Engineer: The target is a DUF695 domain-containing protein from Curvibacter sp. PAE-UM.

Target sequence: MATLVSAAAATEYPEGKQKWLVLERQGAKLPEIVTVLATLPAPEVRARFPVLLQVLWGYAPLANGLPTEEEIARGRDLYANLDRIFGQGGIYAMSRTGAGGRTMYYYVANPGSHAEALRQYFDSLPPTSVKVTKHSDPEWNSIRDVLNGVN

Starting minibinder: MSEEKKGEKVLAYIDFEKNTIILAGQKIPIKLPKDEWPKQILHYLSKMSDKQIEELRKKLEEKLKEKE

Here is the predicted structure of the unmutated complex.
């Protein structure tokens, strides 16, 4: 297989082919804003990026739970740095923002290859609440569930 | 009392292949400027209120008409 040089997100699922939804969820008290891929990549692409990394970033919220413009700008910087760190090794699939937190969802081929870069980046930041979790999700069920509206 | 899919409200649909956006309450796609970064647009839209979305829609419609 001539294509065994690591999966490359820009080749496997280029941004220019992507479709996205922006959703608002109205809980009992506070809104949550979700940006999510409107369609999943093909099953063979999902299988090549089977590990979900969730990066939770805490921000100082407004009364409605959403970020100020200043916190939005910090979030853009966070997103840009994560995109650089994951590069062709990951596919950005969703973010959820509300109640003082934003969770960004990246599907990666090999989480271990990004761990040091993530640590170095987070260590370079002012003291902030950043947390990373890792889950095996080869069928991308976390995204599928949002698209199906089951929550 | 029956509610639709758990309080989800679609604010926007973005098609980067066609380079278009459909905003809440609109059926007609609006062309995105060519130099917009897809991920930065999604990030920005995820923070917008209904009022801000309406303002964005107006600005995009004005830009599209200027290119006629």

Analyst: Every structure and effect on binding here is computed, not measured.

Engineer: The first step is Leu45Thr, in the binder's helix, where leucine packs against target Val22. What happens to engagement?

Analyst: It is predicted to weaken, so the starting design remains our template, the best so far. Threonine only grazes Val22 and the binder shifts. The shorter, more polar side chain probably covers that hydrophobic spot poorly.

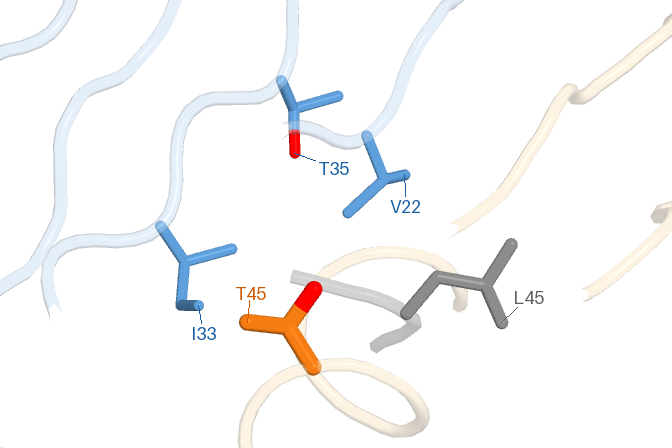
Leu45Thr near target Val22, Ile33 and Thr35, with the old side chain gray, the new one orange and target residues blue. The close-ups each come from a single predicted structure, whose polar contacts are dashed; only those that persist from model to model count as bonds in the text.

Engineer: Tyr13Asp changes a binder strand residue lying against target Lys19, Leu21 and Ala38. Gain, loss or wash?

Analyst: A large predicted loss, with no reliable placement of the binder. A short, charged side chain likely makes a poor cover for Leu21.

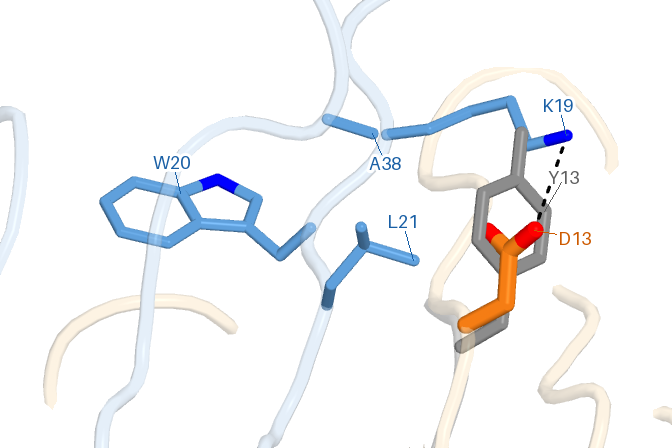
Tyr13Asp with target Lys19, Trp20, Leu21 and Ala38.

Engineer: Binder Lys47 touches target Pro67 and Ile72, close to the like-charged Arg102. Does Lys47Gln bind more tightly or more loosely?

Analyst: Neither; predicted binding is about the same, and the template stays. Glutamine keeps both contacts, adds target Thr97 and hydrogen-bonds to Arg102. Binder Gly7 loses a backbone hydrogen bond to target Gln26, which may offset that.

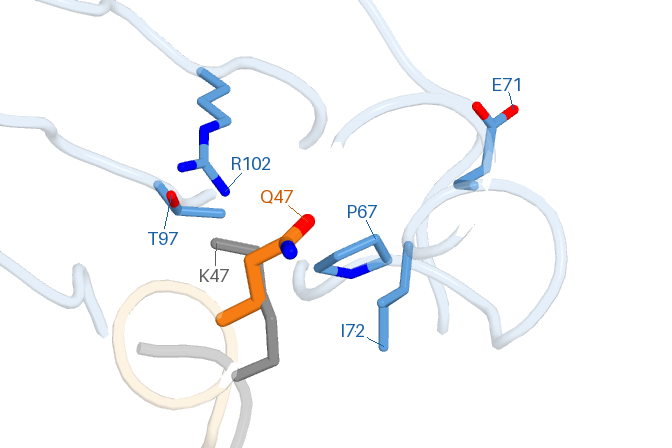
Lys47Gln with target Pro67, Ile72, Thr97 and Arg102.

Engineer: Binder Ala12 rests against target Val22 and pairs with its backbone. What does Ala12Trp do to engagement?

Analyst: It is expected to be far weaker, and no trustworthy complex emerges. There may be no room for so large a ring where the strands meet.

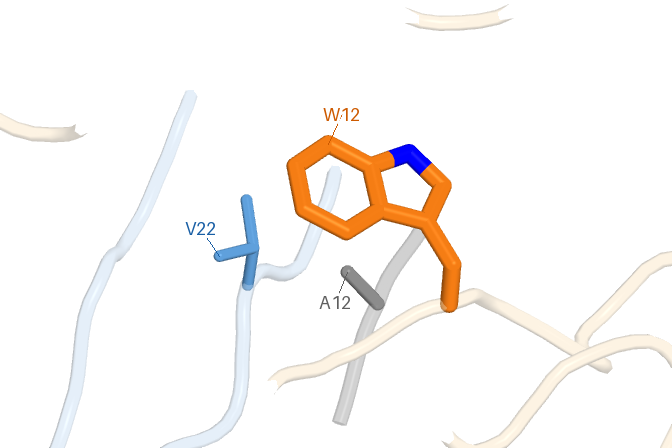
Ala12Trp, laid onto the earlier design's pose, beside target Val22.

Engineer: Next, Ile14Val with Phe16Glu. Binder Ile14 contacts target Trp20 and bonds to its backbone. Phe16, in a loop, touches target Gly16, Gln18 and Trp20. Gain, loss or wash?

Analyst: A predicted gain, and this becomes the template. Val14 keeps only the backbone bond. Glu16 retains backbone pairing with Gln18 and adds hydrogen bonds to that backbone and to Trp20. The binder also shifts, its Glu8 now bonding to target Gly149. The new bonds plausibly help, but this step cannot separate the edits.

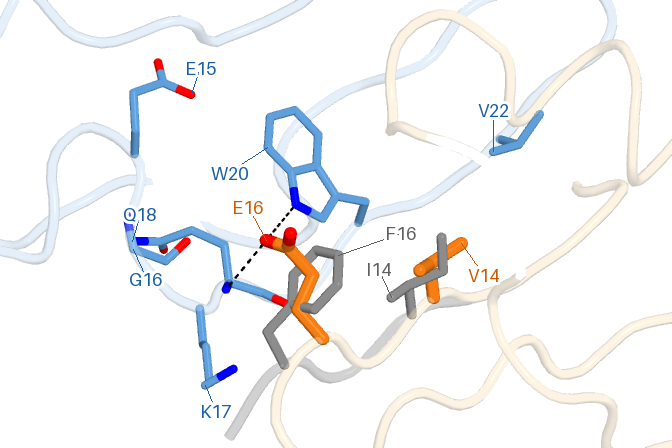
Ile14Val and Phe16Glu with target Gly16, Lys17, Gln18, Trp20 and Val22.

Engineer: Now Glu17Pro with Glu36Lys. Binder Glu17 touches target Lys17, while Glu36, in the helix, meets target Ile72 and forms a salt bridge with Arg76. Tighter or looser?

Analyst: Much looser, by prediction. Pro17 still touches Lys17, but Lys36 finds no stable partner and the binder moves. Repulsion from Arg76 is a likely cause, though proline could also strain the loop.

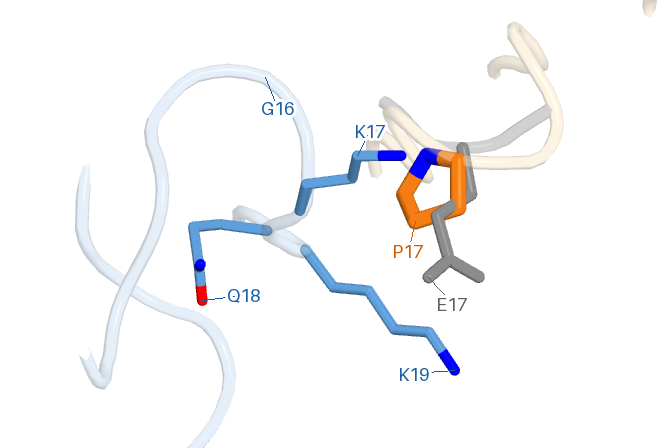
Glu17Pro with target Gly16, Lys17, Gln18 and Lys19.

Engineer: Glu16Leu replaces the binder glutamate that hydrogen-bonds to target Gln18 and Trp20. How does engagement respond?

Analyst: It is modelled as weaker. Leucine touches both and keeps the backbone pairing, but the side-chain hydrogen bonds vanish and the pose changes. This suggests that polar bonding matters more here than hydrophobic bulk.

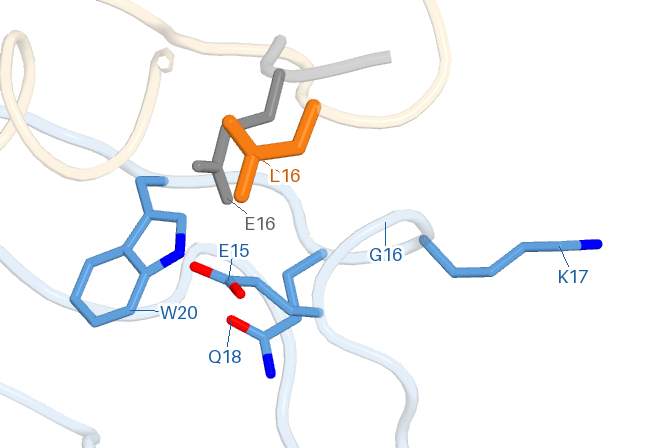
Glu16Leu with target Gly16, Lys17, Gln18 and Trp20.

Engineer: What about Leu11Pro with Glu36Asp? Binder Leu11 bonds to the backbone of target Val22 and contacts Leu23 and Glu24. Glu36 pairs with target Arg76. Gain, loss or wash?

Analyst: A heavy computed loss, without a dependable pose. Proline lacks the amide hydrogen used in strand pairing, and aspartate has less reach toward Arg76. Either could contribute.

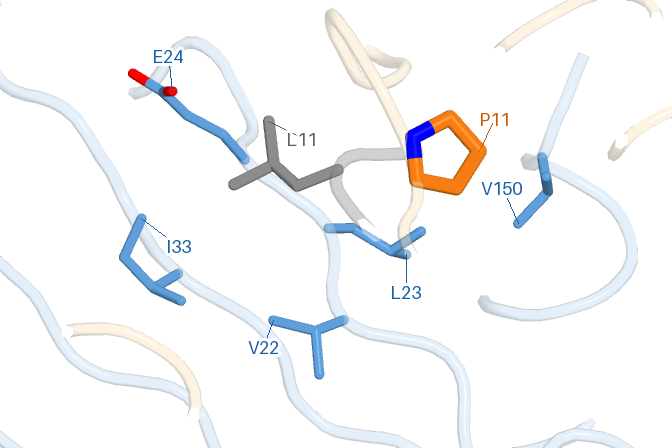
Leu11Pro with target Val22, Leu23 and Glu24.

Engineer: In the template, the binder's helix residue Lys39 forms a salt bridge with target Glu69. Is Lys39Tyr tighter or looser?

Analyst: Tighter, the prediction says, so it joins the template. Tyrosine lies against target Pro67 and Ile72 and hydrogen-bonds to Arg102. A ring tipped with a hydroxyl seems to suit this mixed nonpolar and polar patch better than a charge does.

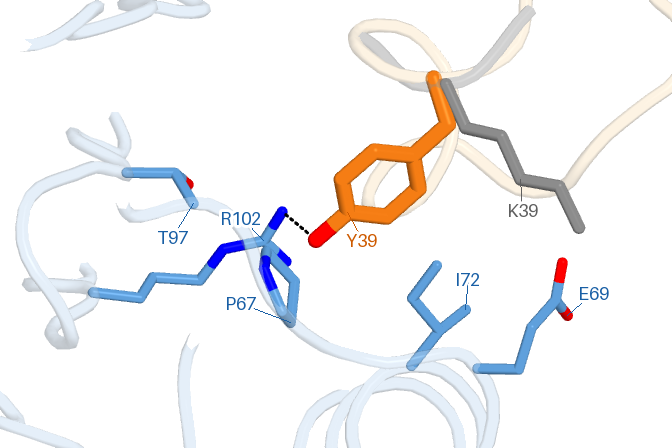
Lys39Tyr with target Pro67, Glu69, Ile72 and Arg102.

Engineer: Then Tyr39Thr with Ile41Tyr. Binder Tyr39 has the contacts you just described, and Ile41 sits against target Val22. What follows for engagement?

Analyst: It is predicted to fall sharply. Thr39 merely brushes target Tyr79, and Tyr41 holds no consistent contact. Both helix positions lose their packing, so the blame may be shared.

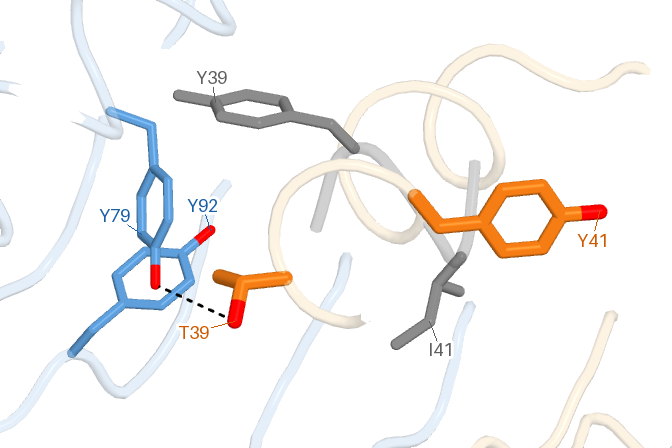
Tyr39Thr and Ile41Tyr near target Tyr79 and Tyr92, with the old binder laid onto the new pose.

Engineer: Ala12Asp alters the binder residue paired with the backbone of target Val22. Gain, loss or wash?

Analyst: A large loss in the model, leaving the binder's position uncertain. Aspartate is fairly small, so the trouble may include putting charge beside a hydrophobic residue.

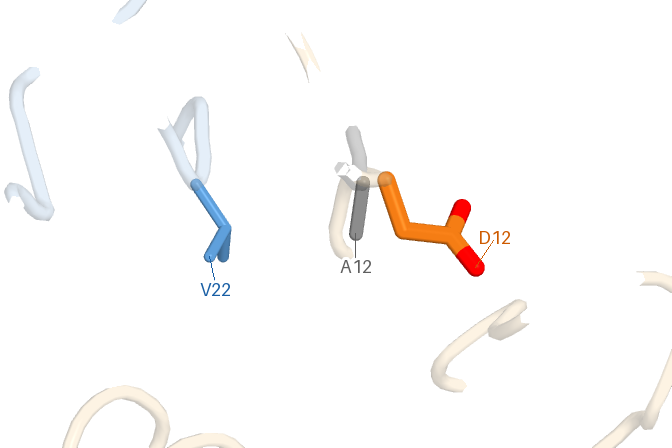
Ala12Asp beside target Val22.

Engineer: Tyr39Val replaces the binder ring that reaches target Pro67, Ile72 and Arg102. Tighter or looser?

Analyst: Looser, as predicted. Valine retains only Ile72. Being hydrophobic is apparently not enough without tyrosine's reach and hydrogen bond.

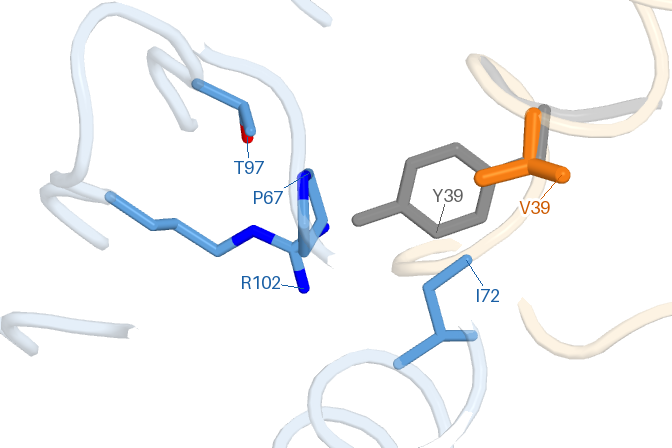
Tyr39Val with target Pro67, Ile72 and Arg102.

Engineer: Consider Asp35Ser with Glu36Gln. Binder Asp35 touches target Tyr79 and makes a backbone hydrogen bond with Arg102, while Glu36 has its salt bridge to target Arg76. What of engagement?

Analyst: Far weaker engagement is expected. Ser35 still touches Tyr79, and Gln36 contacts target Ile72 and Arg76, but the hydrogen bond and salt bridge are gone. Removing negative charge near these arginines probably hurts, though neither edit is isolated.

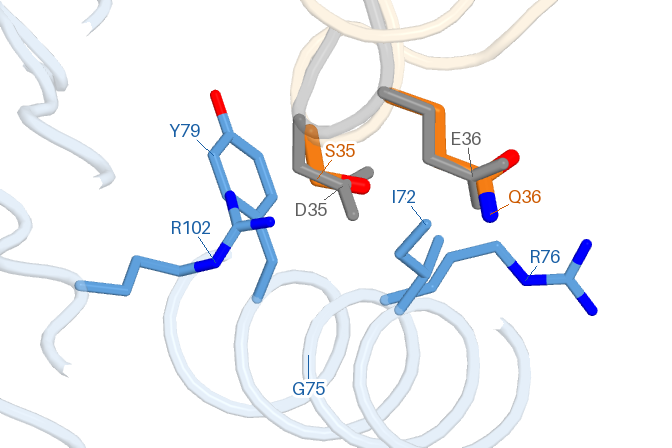
Asp35Ser and Glu36Gln with target Ile72, Arg76, Tyr79 and Arg102.

Engineer: And Ala12Glu, at the binder's backbone pairing with target Val22? Gain, loss or wash?

Analyst: A steep predicted loss, with no credible docking. Tryptophan, aspartate and glutamate all fare alike, suggesting that this site needs something small and uncharged.

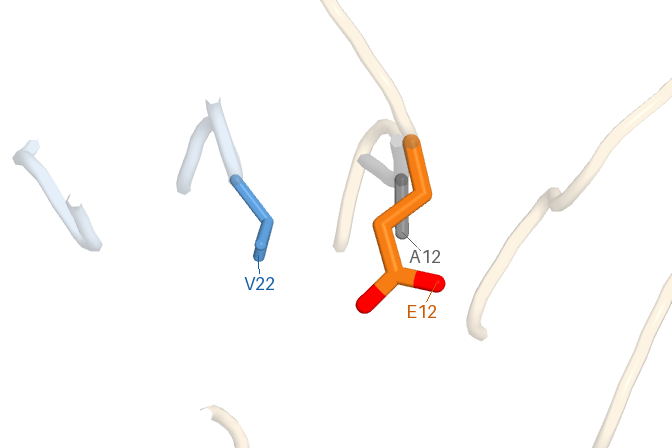
Ala12Glu beside target Val22.

Engineer: Next come Tyr13Met and Glu17Asp. Binder Tyr13 covers target Lys19 and Leu21, and Glu17 touches target Lys17. Tighter or looser?

Analyst: Predicted binding is about equal, so the template is unchanged. Met13 keeps only Leu21, and Asp17 still meets Lys17. Set against Tyr13Asp, this hints that covering Leu21 matters more than having a ring.

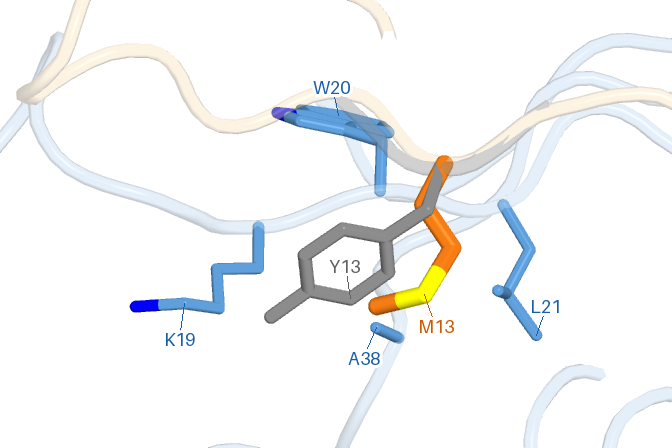
Tyr13Met with target Lys19, Trp20, Leu21 and Ala38.

Engineer: Pro38Ile changes a binder helix residue nestled against target Ile33. What is the consequence for engagement?

Analyst: It is computed to be much weaker. Isoleucine contacts target Thr35 instead, the binder shifts, and its Lys34 loses target Trp20 and Tyr92. Proline's compact shape may help seat the helix.

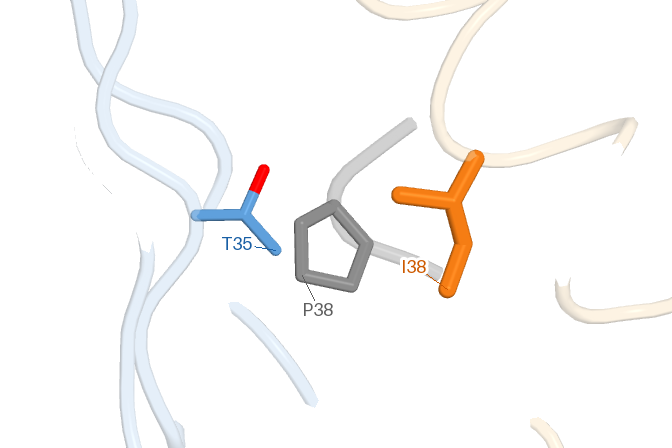
Pro38Ile near target Thr35, with the old binder laid onto the new pose.

Engineer: Val14Glu edits the binder strand where it bonds to the backbone of target Trp20. Gain, loss or wash?

Analyst: A predicted loss. Glutamate touches target Gln18 and the backbone bond disappears. The binder moves, its Tyr13 and Asp15 losing their packing against target Lys19. A charged residue with less preference for strands may loosen the pairing.

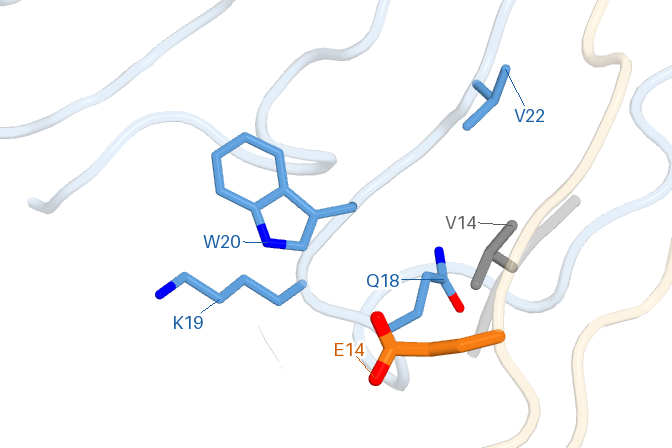
Val14Glu with target Gln18, Lys19, Trp20 and Val22.

Engineer: Which design comes out best overall?

Analyst: The template carrying Ile14Val, Phe16Glu and Lys39Tyr. It is predicted to bind far better than the start, with a confidently modelled interface.

Final sequence: MSEEKKGEKVLAYVDEEKNTIILAGQKIPIKLPKDEWPYQILHYLSKMSDKQIEELRKKLEEKLKEKE

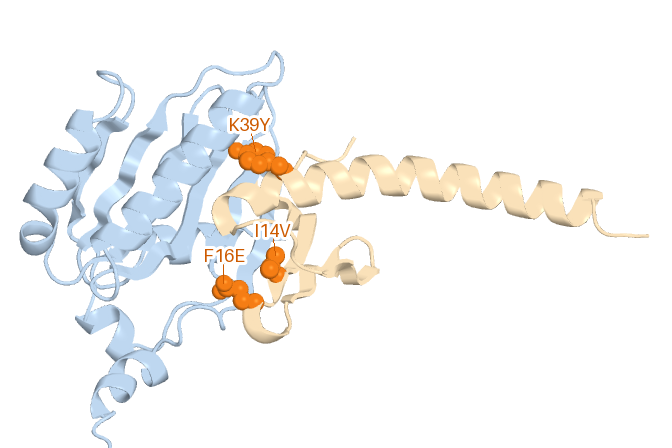
The whole final complex, with the target pale blue, the binder pale orange and side chains that differ from the start as orange spheres.

Engineer: So what does this target want from a binder?

Analyst: The predictions favor a strand paired along target Trp20 to Glu24, with a helix packed alongside. On the binder strand, they favor Leu11 with its backbone free to bond, a small uncharged residue at 12, tyrosine or perhaps methionine at 13 to cover target Leu21, and a strand-forming hydrophobic residue at 14. In the following loop, Glu16 supplies hydrogen bonds to target Gln18 and Trp20.

On the helix, they favor compact Pro38 against target Ile33, and Tyr39 spanning target Pro67, Ile72 and Arg102. Asp35 and Glu36 near the target's arginines, and Ile41 against its Val22, also look worth keeping, though that evidence comes from paired edits.

They disfavor bulk at binder position 12, negative charge at 12 through 14, short side chains at 39, threonine at 45, and probably proline within the paired strand.